Nanobody mutations against a Triparma radical SAM core domain-containing protein

The target was a radical SAM core domain-containing protein from Triparma, possibly a single domain of it: MIYLATSPLPPGLIYHLGRSLYVSLTNTSVGLPLLLSRGPSFVMPESSNFSKLPDGYSPKPDQIVSAVNQLWTSDEFDDTGVTFAGAGDPLLELDTLISSANLLKSTNPSKSLTFRVNTNGLFLSPSSLASSLSSASITQVTVALNYATPSEYDSNMSPPEPTSFKTVCEFIEAFVEHDGIDKVTATCVDNGRVDVERVRSFAVDDLGVDEFKVRTYFG

The starting nanobody, numbered sequentially along the chain, was: QVQLVESGGGLVQAGGSLRLSCAASGYLGNIKGYGWYRQAPGKERELVAGIFAVSGLTYYADSVKGRFTISRDNAKNTVYLQMNSLKPEDTAVYYCAASEYKINSPDYWGQGTQVTVSS

Modelled complex:
Amino acid sequence: MIYLATSPLPPGLIYHLGRSLYVSLTNTSVGLPLLLSRGPSFVMPESSNFSKLPDGYSPKPDQIVSAVNQLWTSDEFDDTGVTFAGAGDPLLELDTLISSANLLKSTNPSKSLTFRVNTNGLFLSPSSLASSLSSASITQVTVALNYATPSEYDSNMSPPEPTSFKTVCEFIEAFVEHDGIDKVTATCVDNGRVDVERVRSFAVDDLGVDEFKVRTYFG
Amino acid sequence: QVQLVESGGGLVQAGGSLRLSCAASGYLGNIKGYGWYRQAPGKERELVAGIFAVSGLTYYADSVKGRFTISRDNAKNTVYLQMNSLKPEDTAVYYCAASEYKINSPDYWGQGTQVTVSS
């Protein structure tokens, strides 16, 4: 019988940007993948330890929780929550997402945990989705908006039928309205061909987001 | 500096229909959404329907789902509430509201219009 003091971290499951931990649930996206929107030369910093999930690997809540708890013992990383993100859209793995957040809470009862999600926001029934997320303390969301008109958005973000620019706007407005959601951030990649300040004004003044962030394009 | 003027209230038999209108004027550029509220005698004012300014996504209280429809004519800056299959329990003063932040926390109110549903 072999005793293992610690287990190696599963490849592609966790990365970090500074002290913040990020968890990948899938490589699958809805519409234009979040990382691909950053341009063909975009690479995560080497220090992040980012890699895509291995083919055929579907992370399970117990694996996610074990990996996160292991890293939180070191004090190297922020232990107030994680961001669900990665090469794919975490909302495609909603059951795993919710179960992982709840299990992290139950195994860390002395911590006041808050979780975050990065998404394209191309999901129907956004008010019901916001309720499900908020009940699991997933109360901050970052949505890749990128464009402020239907024609620009639909031609560049490739939303799959029946989704469209209307879908992401409904998502953002519903999340901003929901009392259980603490922060809605919209992002825009500055690719040199979009009027970033028009997107900012639309997101902040019209959709009502709490925060707007501009991301660098790597051509 | 938003003004809201309701019209279309009145007396109607149970099972009947009414359409309320709300004309919005003034500076509407900061409005995130519109709502219809109602207040029955002795009760608190409640949101019955809402509509987001950008997407047009709608919201309904459970008590009116399937019977009431909120809509908006952007060209006329008018918000409508179509009320079908009316019940005596729908008797209330109905208020149009406009919000700069959240539909459930309005910043501007109309004067209200009485709807009375007789059996």
């Amino acid at each position: 019988m072999i005793y293992l003091a610690t287990s190696p971290l599963p490849p592609g499951l966790i990365y970090h940007l500074g002290r913040s931990l990020y968890v990948s649930l899938t490589n699958t996206s809805v519409g234009l993948p979040l990382l691909l929107s950053r341009g063909p030369s975009f690479v995560m910093p080497e220090s992040s330890n980012f890699s895509k999930l291995p083919d055929g690997y579907s992370p399970k809540p117990d694996q996610i929780v074990s990996a996160v708890n292991q890293l939180w013992t070191s004090d190297e990383f922020d232990d107030t929550g994680v961001t669900f993100a990665g090469a794919g859209d975490p909302l495609l793995e909603l059951d795993t997402l919710i179960s992982s957040a709840n299990l992290l809470k139950s195994t860390n009862p002395s911590k006041s945990l808050t979780f975050r999600v990065n998404t394209n926001g191309l999901f129907l029934s956004p008010s019901s989705l916001a309720s499900s997320l908020s009940s699991a303390s997933i109360t901050q969301v970052t949505v890749a908006l990128n464009y402020a008109t239907p024609s620009e958005y639909d031609s560049n973000m490739s939303p799959p039928e029946p989704t469209s620019f209307k879908t992401v706007c409904e998502f953002i407005e519903a999340f901003v309205e929901h009392d259980g959601i603490d922060k809605v951030t919209a992002t825009c990649v500055d690719n040199g061909r979009v009027d970033v300040e028009r997107v900012r004004s639309f997101a902040v003044d019209d959709l009502g987001v709490d925060e707007f962030k501009v991301r660098t394009y790597f051509g | 500096q938003v003004q809201l003027v309701e019209s279309g209230g009145g007396l109607v038999q149970a099972g009947g229909s009414l359409r309320l209108s709300c004309a919005a004027s003034g500076y509407l550029g900061n409005i995130k959404g519109y709502g219809w509220y109602r207040q029955a005698p002795g009760k608190e004012r409640e949101l019955v329907a809402g509509i987001f300014a950008v997407s047009g996504l709608t919201y309904y209280a459970d008590s009116v789902k399937g019977r009431f429809t909120i809509s908006r004519d952007n060209a006329k800056n008018t918000v409508y509430l179509q009320m079908n299959s009316l019940k005596p329990e729908d008797t209330a003063v109905y208020y149009c509201a406009a919000s700069e932040y959240k539909i459930n926390s309005p910043d501007y109110w109309g004067q209200g219009t009485q709807v009375t549903v007789s059996s």

All structures and binding outcomes here were computational predictions, and none was measured.

1. Here's my read on serine 105 to arginine in the binder's CDR3: probably a gain in affinity. Neither side chain held a steady target contact, so contacts did not explain it, though added positive charge may have suited the acidic target surface. This candidate became the parent sequence, which changed only when a candidate beat it.

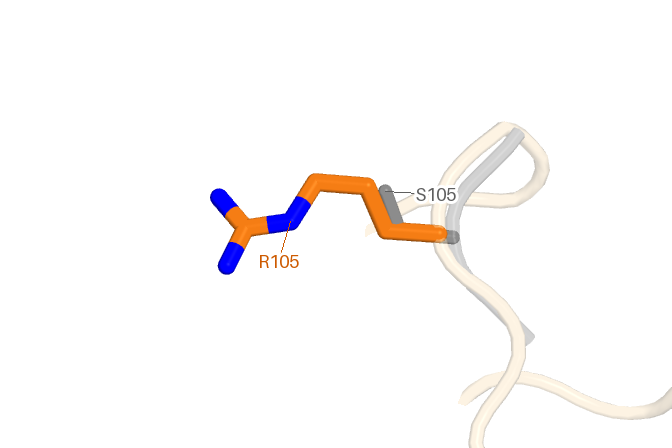
Serine 105 to arginine, with no target residue near enough to draw; close-ups show old side chains in gray, new ones in orange and target residues in blue. Dashes in these pictures mark polar contacts in a single prediction; the text counts only contacts that most of the models share.

2. Next came valine 54 to isoleucine (CDR2) with tyrosine 101 to methionine (CDR3). Predicted verdict: a large loss. The candidate had no reliable pose. Val54 had nestled against the target's Phe202, Asp206 and Leu207, with its backbone hydrogen-bonded to Glu173, while Tyr101 only grazed target Glu177. An extra carbon may have crowded position 54, but the mutations were not separated.

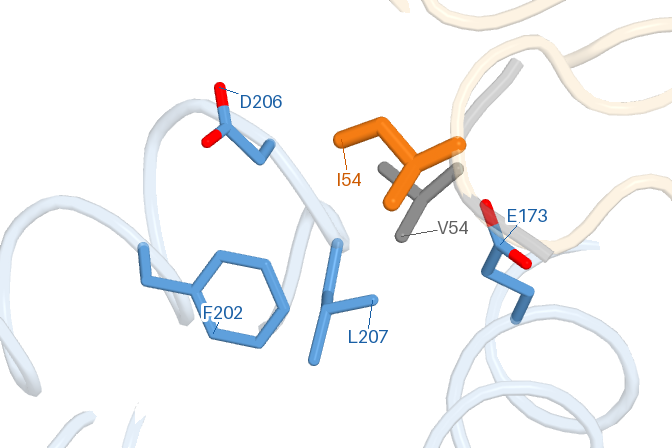
Valine 54 to isoleucine, overlaid on the parent's pose, near target Glu173, Phe202, Asp206 and Leu207.

3. Carrying lysine 32 to histidine (CDR1) and tyrosine 101 to tryptophan, the binder was predicted to attach far less firmly. No dependable binding mode emerged. Lys32 had hydrogen-bonded to the backbone of target Asp205 and rested on Asp206. Shorter, mostly neutral histidine probably could not do the same, although the bulkier ring at 101 may also have interfered.

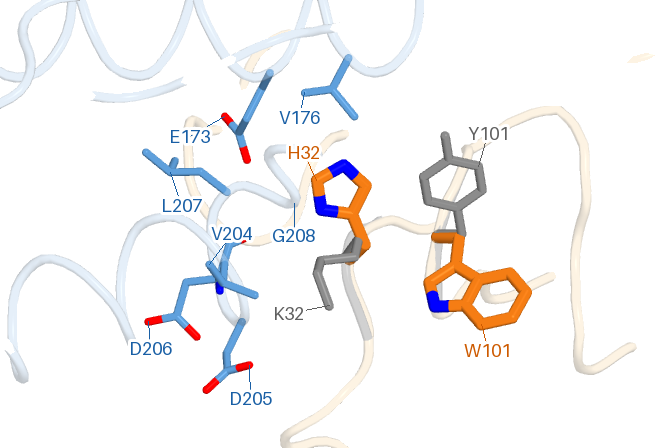
Lysine 32 to histidine and tyrosine 101 to tryptophan, overlaid on the parent's pose, near target Glu173, Val176 and Val204 through Gly208.

4. The predicted interface for leucine 57 to isoleucine (CDR2) with isoleucine 103 to leucine (CDR3) was far worse than the parent's. Leu57 had leaned on target Glu170, and Ile103 had met target Glu177 through packing and a backbone hydrogen bond. Both mutations merely moved a branch point, yet the pose became uncertain, suggesting that shape mattered at one or both sites.

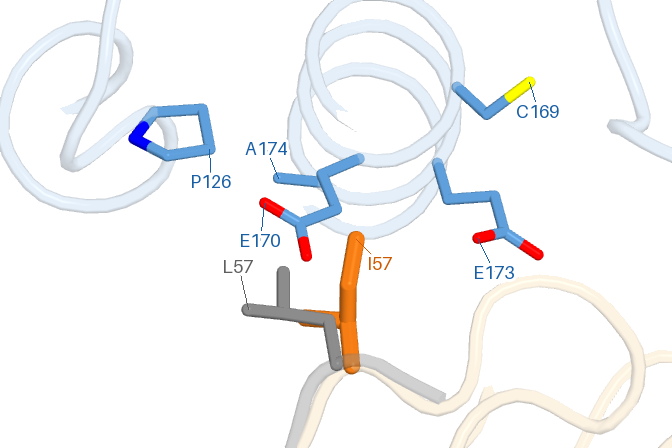
Leucine 57 to isoleucine, overlaid on the parent's pose, near target Cys169, Glu170, Glu173 and Ala174.

5. The modelled outcome of valine 54 to lysine with leucine 57 to tyrosine was a large loss of engagement. No convincing pose remained. Lysine put a charge where valine had touched the target's nonpolar Phe202 and Leu207, a plausible penalty even with Asp206 nearby. Tyrosine also added bulk where leucine had met target Glu170.

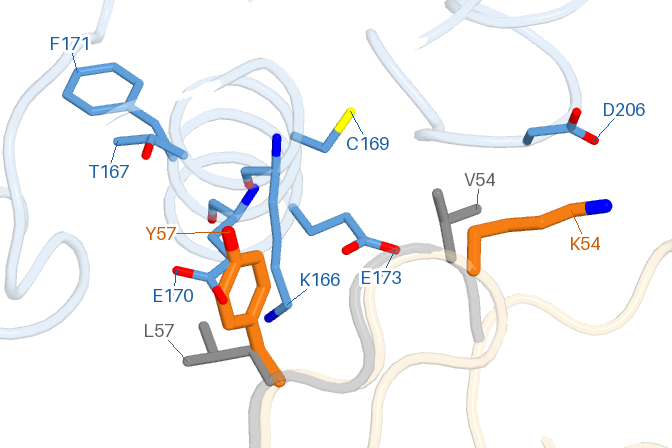
Valine 54 to lysine and leucine 57 to tyrosine, overlaid on the parent's pose, near target Lys166, Cys169, Glu170, Glu173 and Asp206.

6. My read on phenylalanine 52 to tyrosine (CDR2) with lysine 102 to arginine (CDR3): probably a large loss in affinity. Phe52 had lain against the target's Glu173, Ala174 and Glu177, and Lys102 had formed a salt bridge with target Asp179. These conservative mutations left no trustworthy pose, and the old contacts did not reveal why.

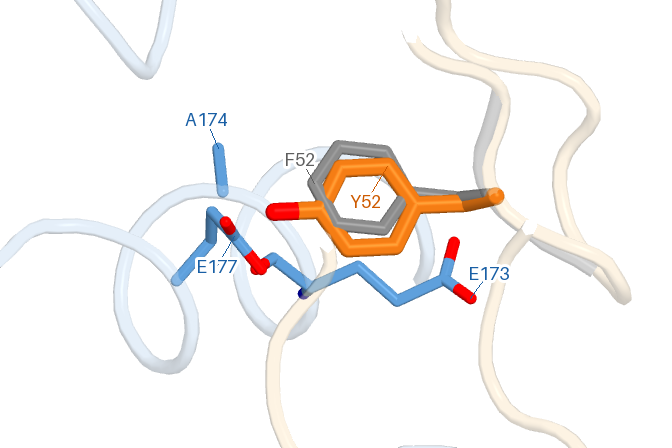
Phenylalanine 52 to tyrosine, overlaid on the parent's pose, near target Glu173, Ala174 and Glu177.

7. For serine 55 to glutamine (CDR2) with asparagine 104 to isoleucine (CDR3), the computed verdict was a heavy loss. The binder could not be placed reliably. Ser55 had sat close against the target helix, hydrogen-bonding with Lys166 and Glu173, where glutamine may have been too long. Isoleucine also lacked the amide with which Asn104 had bonded to target Asp179.

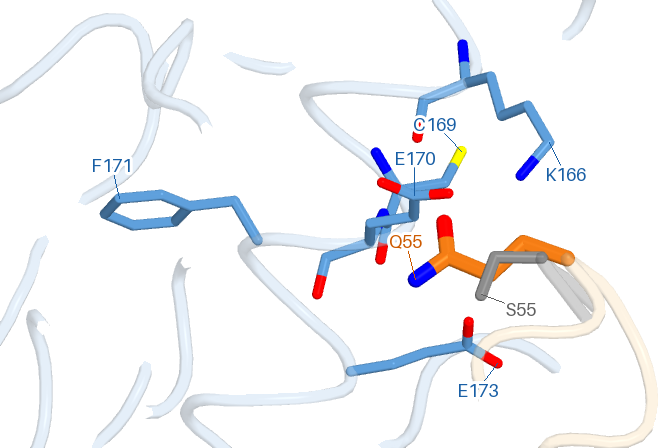
Serine 55 to glutamine, overlaid on the parent's pose, near target Lys166, Cys169, Glu170 and Glu173.

8. With phenylalanine 52 to histidine and isoleucine 103 to methionine, the binder was expected to hold much more weakly. Its placement became doubtful. Both original side chains had touched target Glu177, so a smaller ring and a more flexible chain may have loosened the fit around that residue.

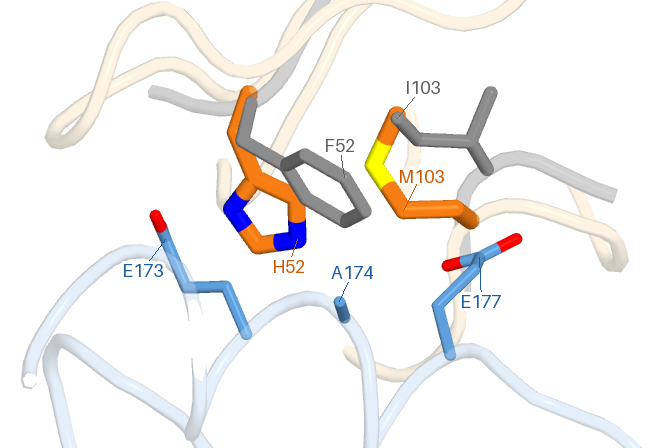
Phenylalanine 52 to histidine and isoleucine 103 to methionine, overlaid on the parent's pose, near target Glu173, Ala174 and Glu177.

9. Phenylalanine 52 to tyrosine with isoleucine 103 to histidine gave a predicted interface far below the parent's. Again no pose was dependable. All three replacements for Ile103 so far had fared badly, hinting that its branched shape suited target Glu177, but each had come with a second mutation.

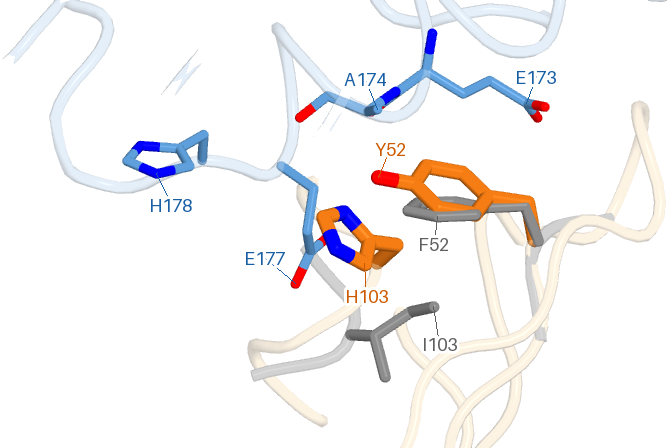
Phenylalanine 52 to tyrosine and isoleucine 103 to histidine, overlaid on the parent's pose, near target Glu173, Ala174, Glu177 and His178.

10. The predicted outcome of phenylalanine 52 to arginine with asparagine 104 to arginine was improved engagement. Where phenylalanine had only packed, Arg52 formed salt bridges with target Glu173 and Glu177, one helical turn apart, and hydrogen-bonded to the backbone of target Leu207. Arg104 kept the backbone bond to Glu177 but lost the bond to Asp179. Elsewhere, binder Leu57 reached target Ala174, and binder Tyr101 reached target Val176 and Asp210. Charge pairing at 52 was the likeliest explanation, though it was not isolated. Both arginines were carried forward.

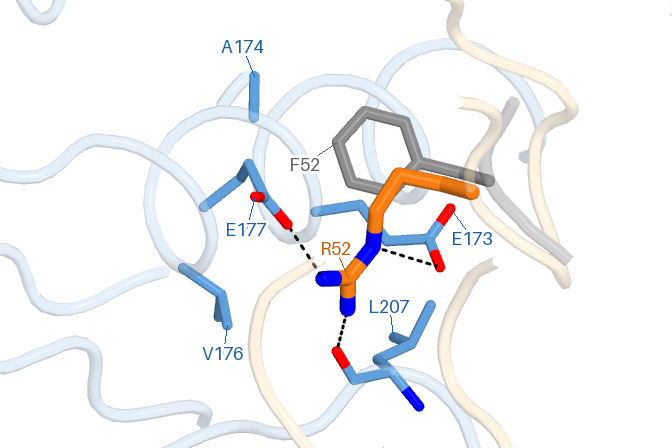
Phenylalanine 52 to arginine, near target Glu173, Ala174, Val176, Glu177 and Leu207.

11. My take on glutamate 100 to leucine in CDR3: probably a large drop in affinity. Neither residue made a lasting target contact, leaving the result unexplained. Glu100 may have supported the loop's shape, and removing negative charge was evidently no sure route to improvement.

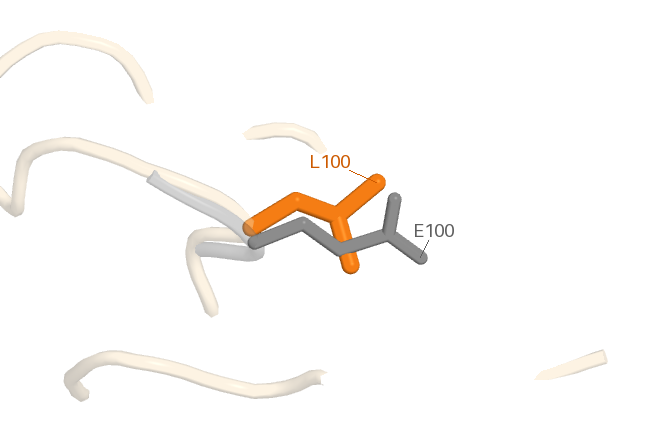
Glutamate 100 to leucine, with no target residue near enough to draw.

12. Alanine 53 to asparagine in CDR2 came next. Computed verdict: a gain. Both residues only brushed target Glu173, but binder Val54 picked up packing against target Cys169, and binder Arg105 formed a salt bridge with target Asp179. The benefit was therefore probably indirect, through the seating of the loops. Asn53 joined the parent sequence.

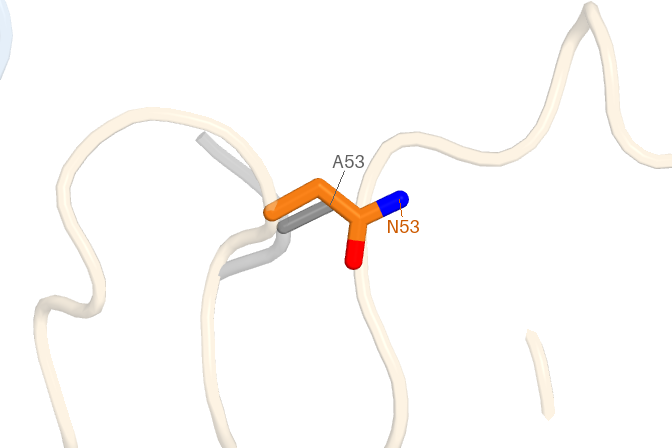
Alanine 53 to asparagine, with no target residue near enough to draw.

13. Carrying serine 55 to asparagine and isoleucine 103 to tryptophan, the binder was predicted to grip far less firmly. It had no settled pose. Both mutations enlarged residues whose backbones had hydrogen-bonded to the target, Ser55 to Lys166 and Glu173, and Ile103 to Glu177. Either could have pushed its loop out of reach.

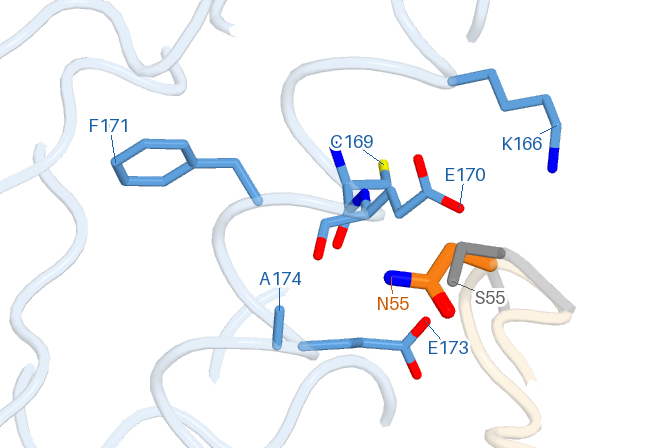
Serine 55 to asparagine, overlaid on the parent's pose, near target Lys166, Cys169, Glu170, Glu173 and Ala174.

14. The modelled interface for valine 54 to proline with glycine 56 to isoleucine, both in CDR2, fell far short of the parent's. No credible pose was found. Proline lacks the backbone NH that Val54 presumably offered target Glu173. Gly56 had hardly touched the target, but its flexibility may have let the loop turn.

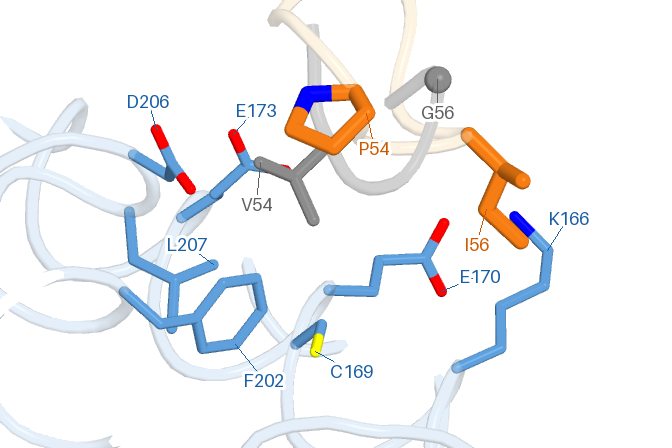
Valine 54 to proline and glycine 56 to isoleucine, overlaid on the parent's pose, near target Cys169, Glu173, Phe202, Asp206 and Leu207.

15. The computed outcome of arginine 52 to asparagine was a severe loss of engagement. This mutation alone left the pose unresolved. Short, neutral asparagine could not reproduce the salt bridges to target Glu173 and Glu177, and probably also lacked the bulk that phenylalanine had once supplied.

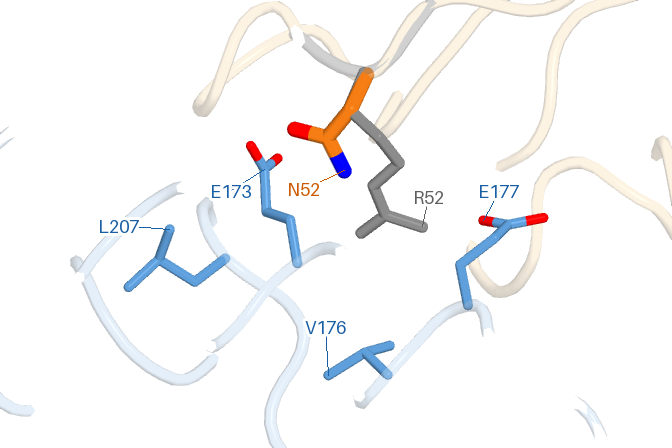
Arginine 52 to asparagine, overlaid on the parent's pose, near target Glu173, Val176, Glu177 and Leu207.

16. Here's my read on asparagine 53 to lysine with tyrosine 59 to aspartate, both in CDR2: probably a gain in affinity. Lys53 formed a salt bridge with target Asp206, which asparagine had not reached. Position 59 had no steady contact before or after, and binder Arg104 lost a hydrogen bond to the backbone of target Glu177. The new bridge was the plausible cause, but the mutations were tested, and kept, together.

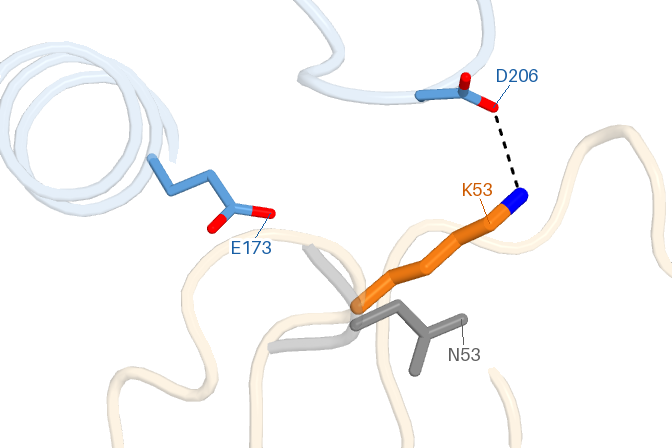
Asparagine 53 to lysine, near target Glu173 and Asp206.

17. For asparagine 30 to aspartate (CDR1) with arginine 52 to tyrosine, the predicted verdict was a large loss. Tyr52 packed against target Glu173 and Glu177 and hydrogen-bonded to the latter, but both salt bridges and the bond to target Leu207 disappeared. Binder Lys53 also lost its bridge to target Asp206. Asp30 gave up a faint contact with target Asp205 and may have been repelled by it.

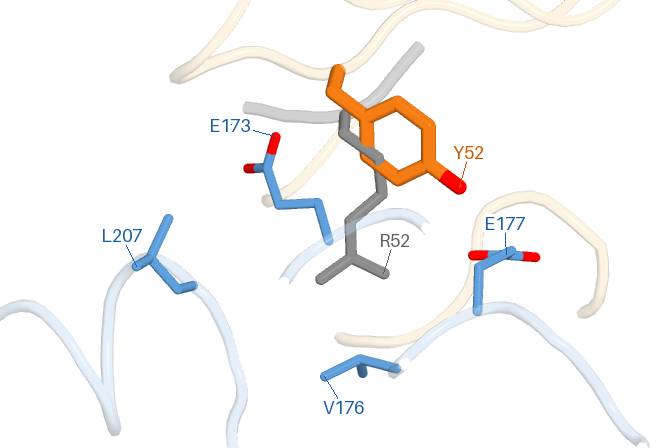
Arginine 52 to tyrosine, near target Glu173, Val176, Glu177 and Leu207.

18. With leucine 57 to asparagine and lysine 102 to aspartate, the binder was expected to attach much less firmly. No reliable pose survived. Aspartate put a negative charge where Lys102 had paired with target Asp179, while asparagine removed the nonpolar side chain that had covered target Glu170 and Ala174. Either could have been responsible.

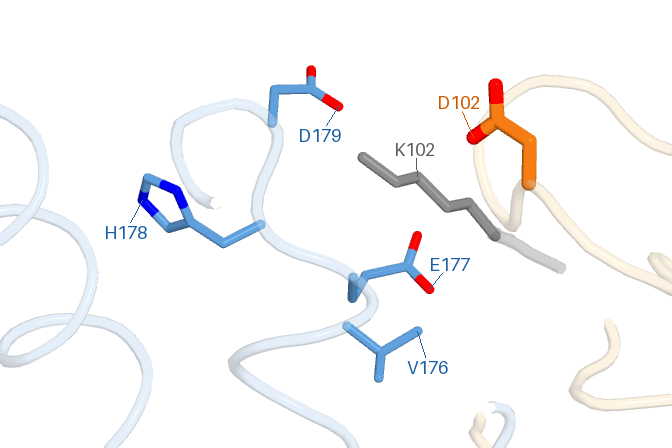
Lysine 102 to aspartate, overlaid on the parent's pose, near target Val176, Glu177, His178 and Asp179.

The best design was candidate 16, carrying Arg52, Lys53, Asp59, Arg104 and Arg105. It had a confidently modelled interface and was predicted to bind far better than the start: QVQLVESGGGLVQAGGSLRLSCAASGYLGNIKGYGWYRQAPGKERELVAGIRKVSGLTDYADSVKGRFTISRDNAKNTVYLQMNSLKPEDTAVYYCAASEYKIRRPDYWGQGTQVTVSS

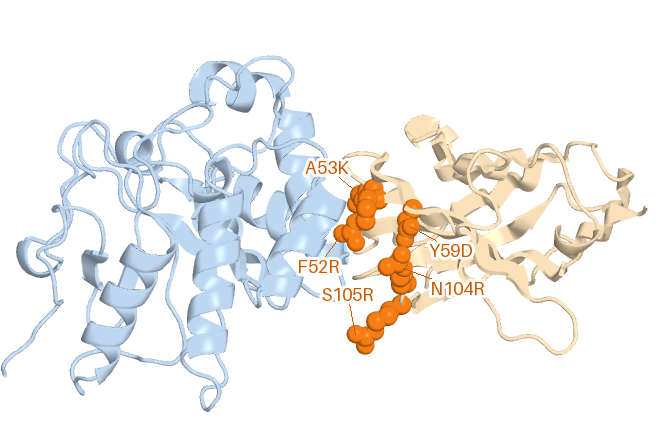
The final complex, with the target in pale blue, the binder in pale orange and side chains that differ from the start as orange spheres.

Overall, the predictions favored positive charges placed to meet the target's acids: binder Arg52 between Glu173 and Glu177, Lys53 at Asp206, Lys102 at Asp179, and Lys32 beside Asp205 and Asp206. They also favored a close fit, with compact, nonpolar Val54 against target Phe202 and Leu207, small Ser55 bonding to Glu173, Leu57 over Glu170 and Ala174, and Ile103 against Glu177. Binder Tyr101 rested on target Val176, and the backbones of binder residues 54, 55, 103 and 104 supplied hydrogen bonds.

The clearest things to avoid, each tested alone, were asparagine at binder position 52 and leucine at 100. The predictions also disfavored extra bulk at 54 or 55, charge or proline at 54, replacement of Leu57 or Ile103, and acidic residues facing the target's acids, although those lessons came from paired mutations and were less certain.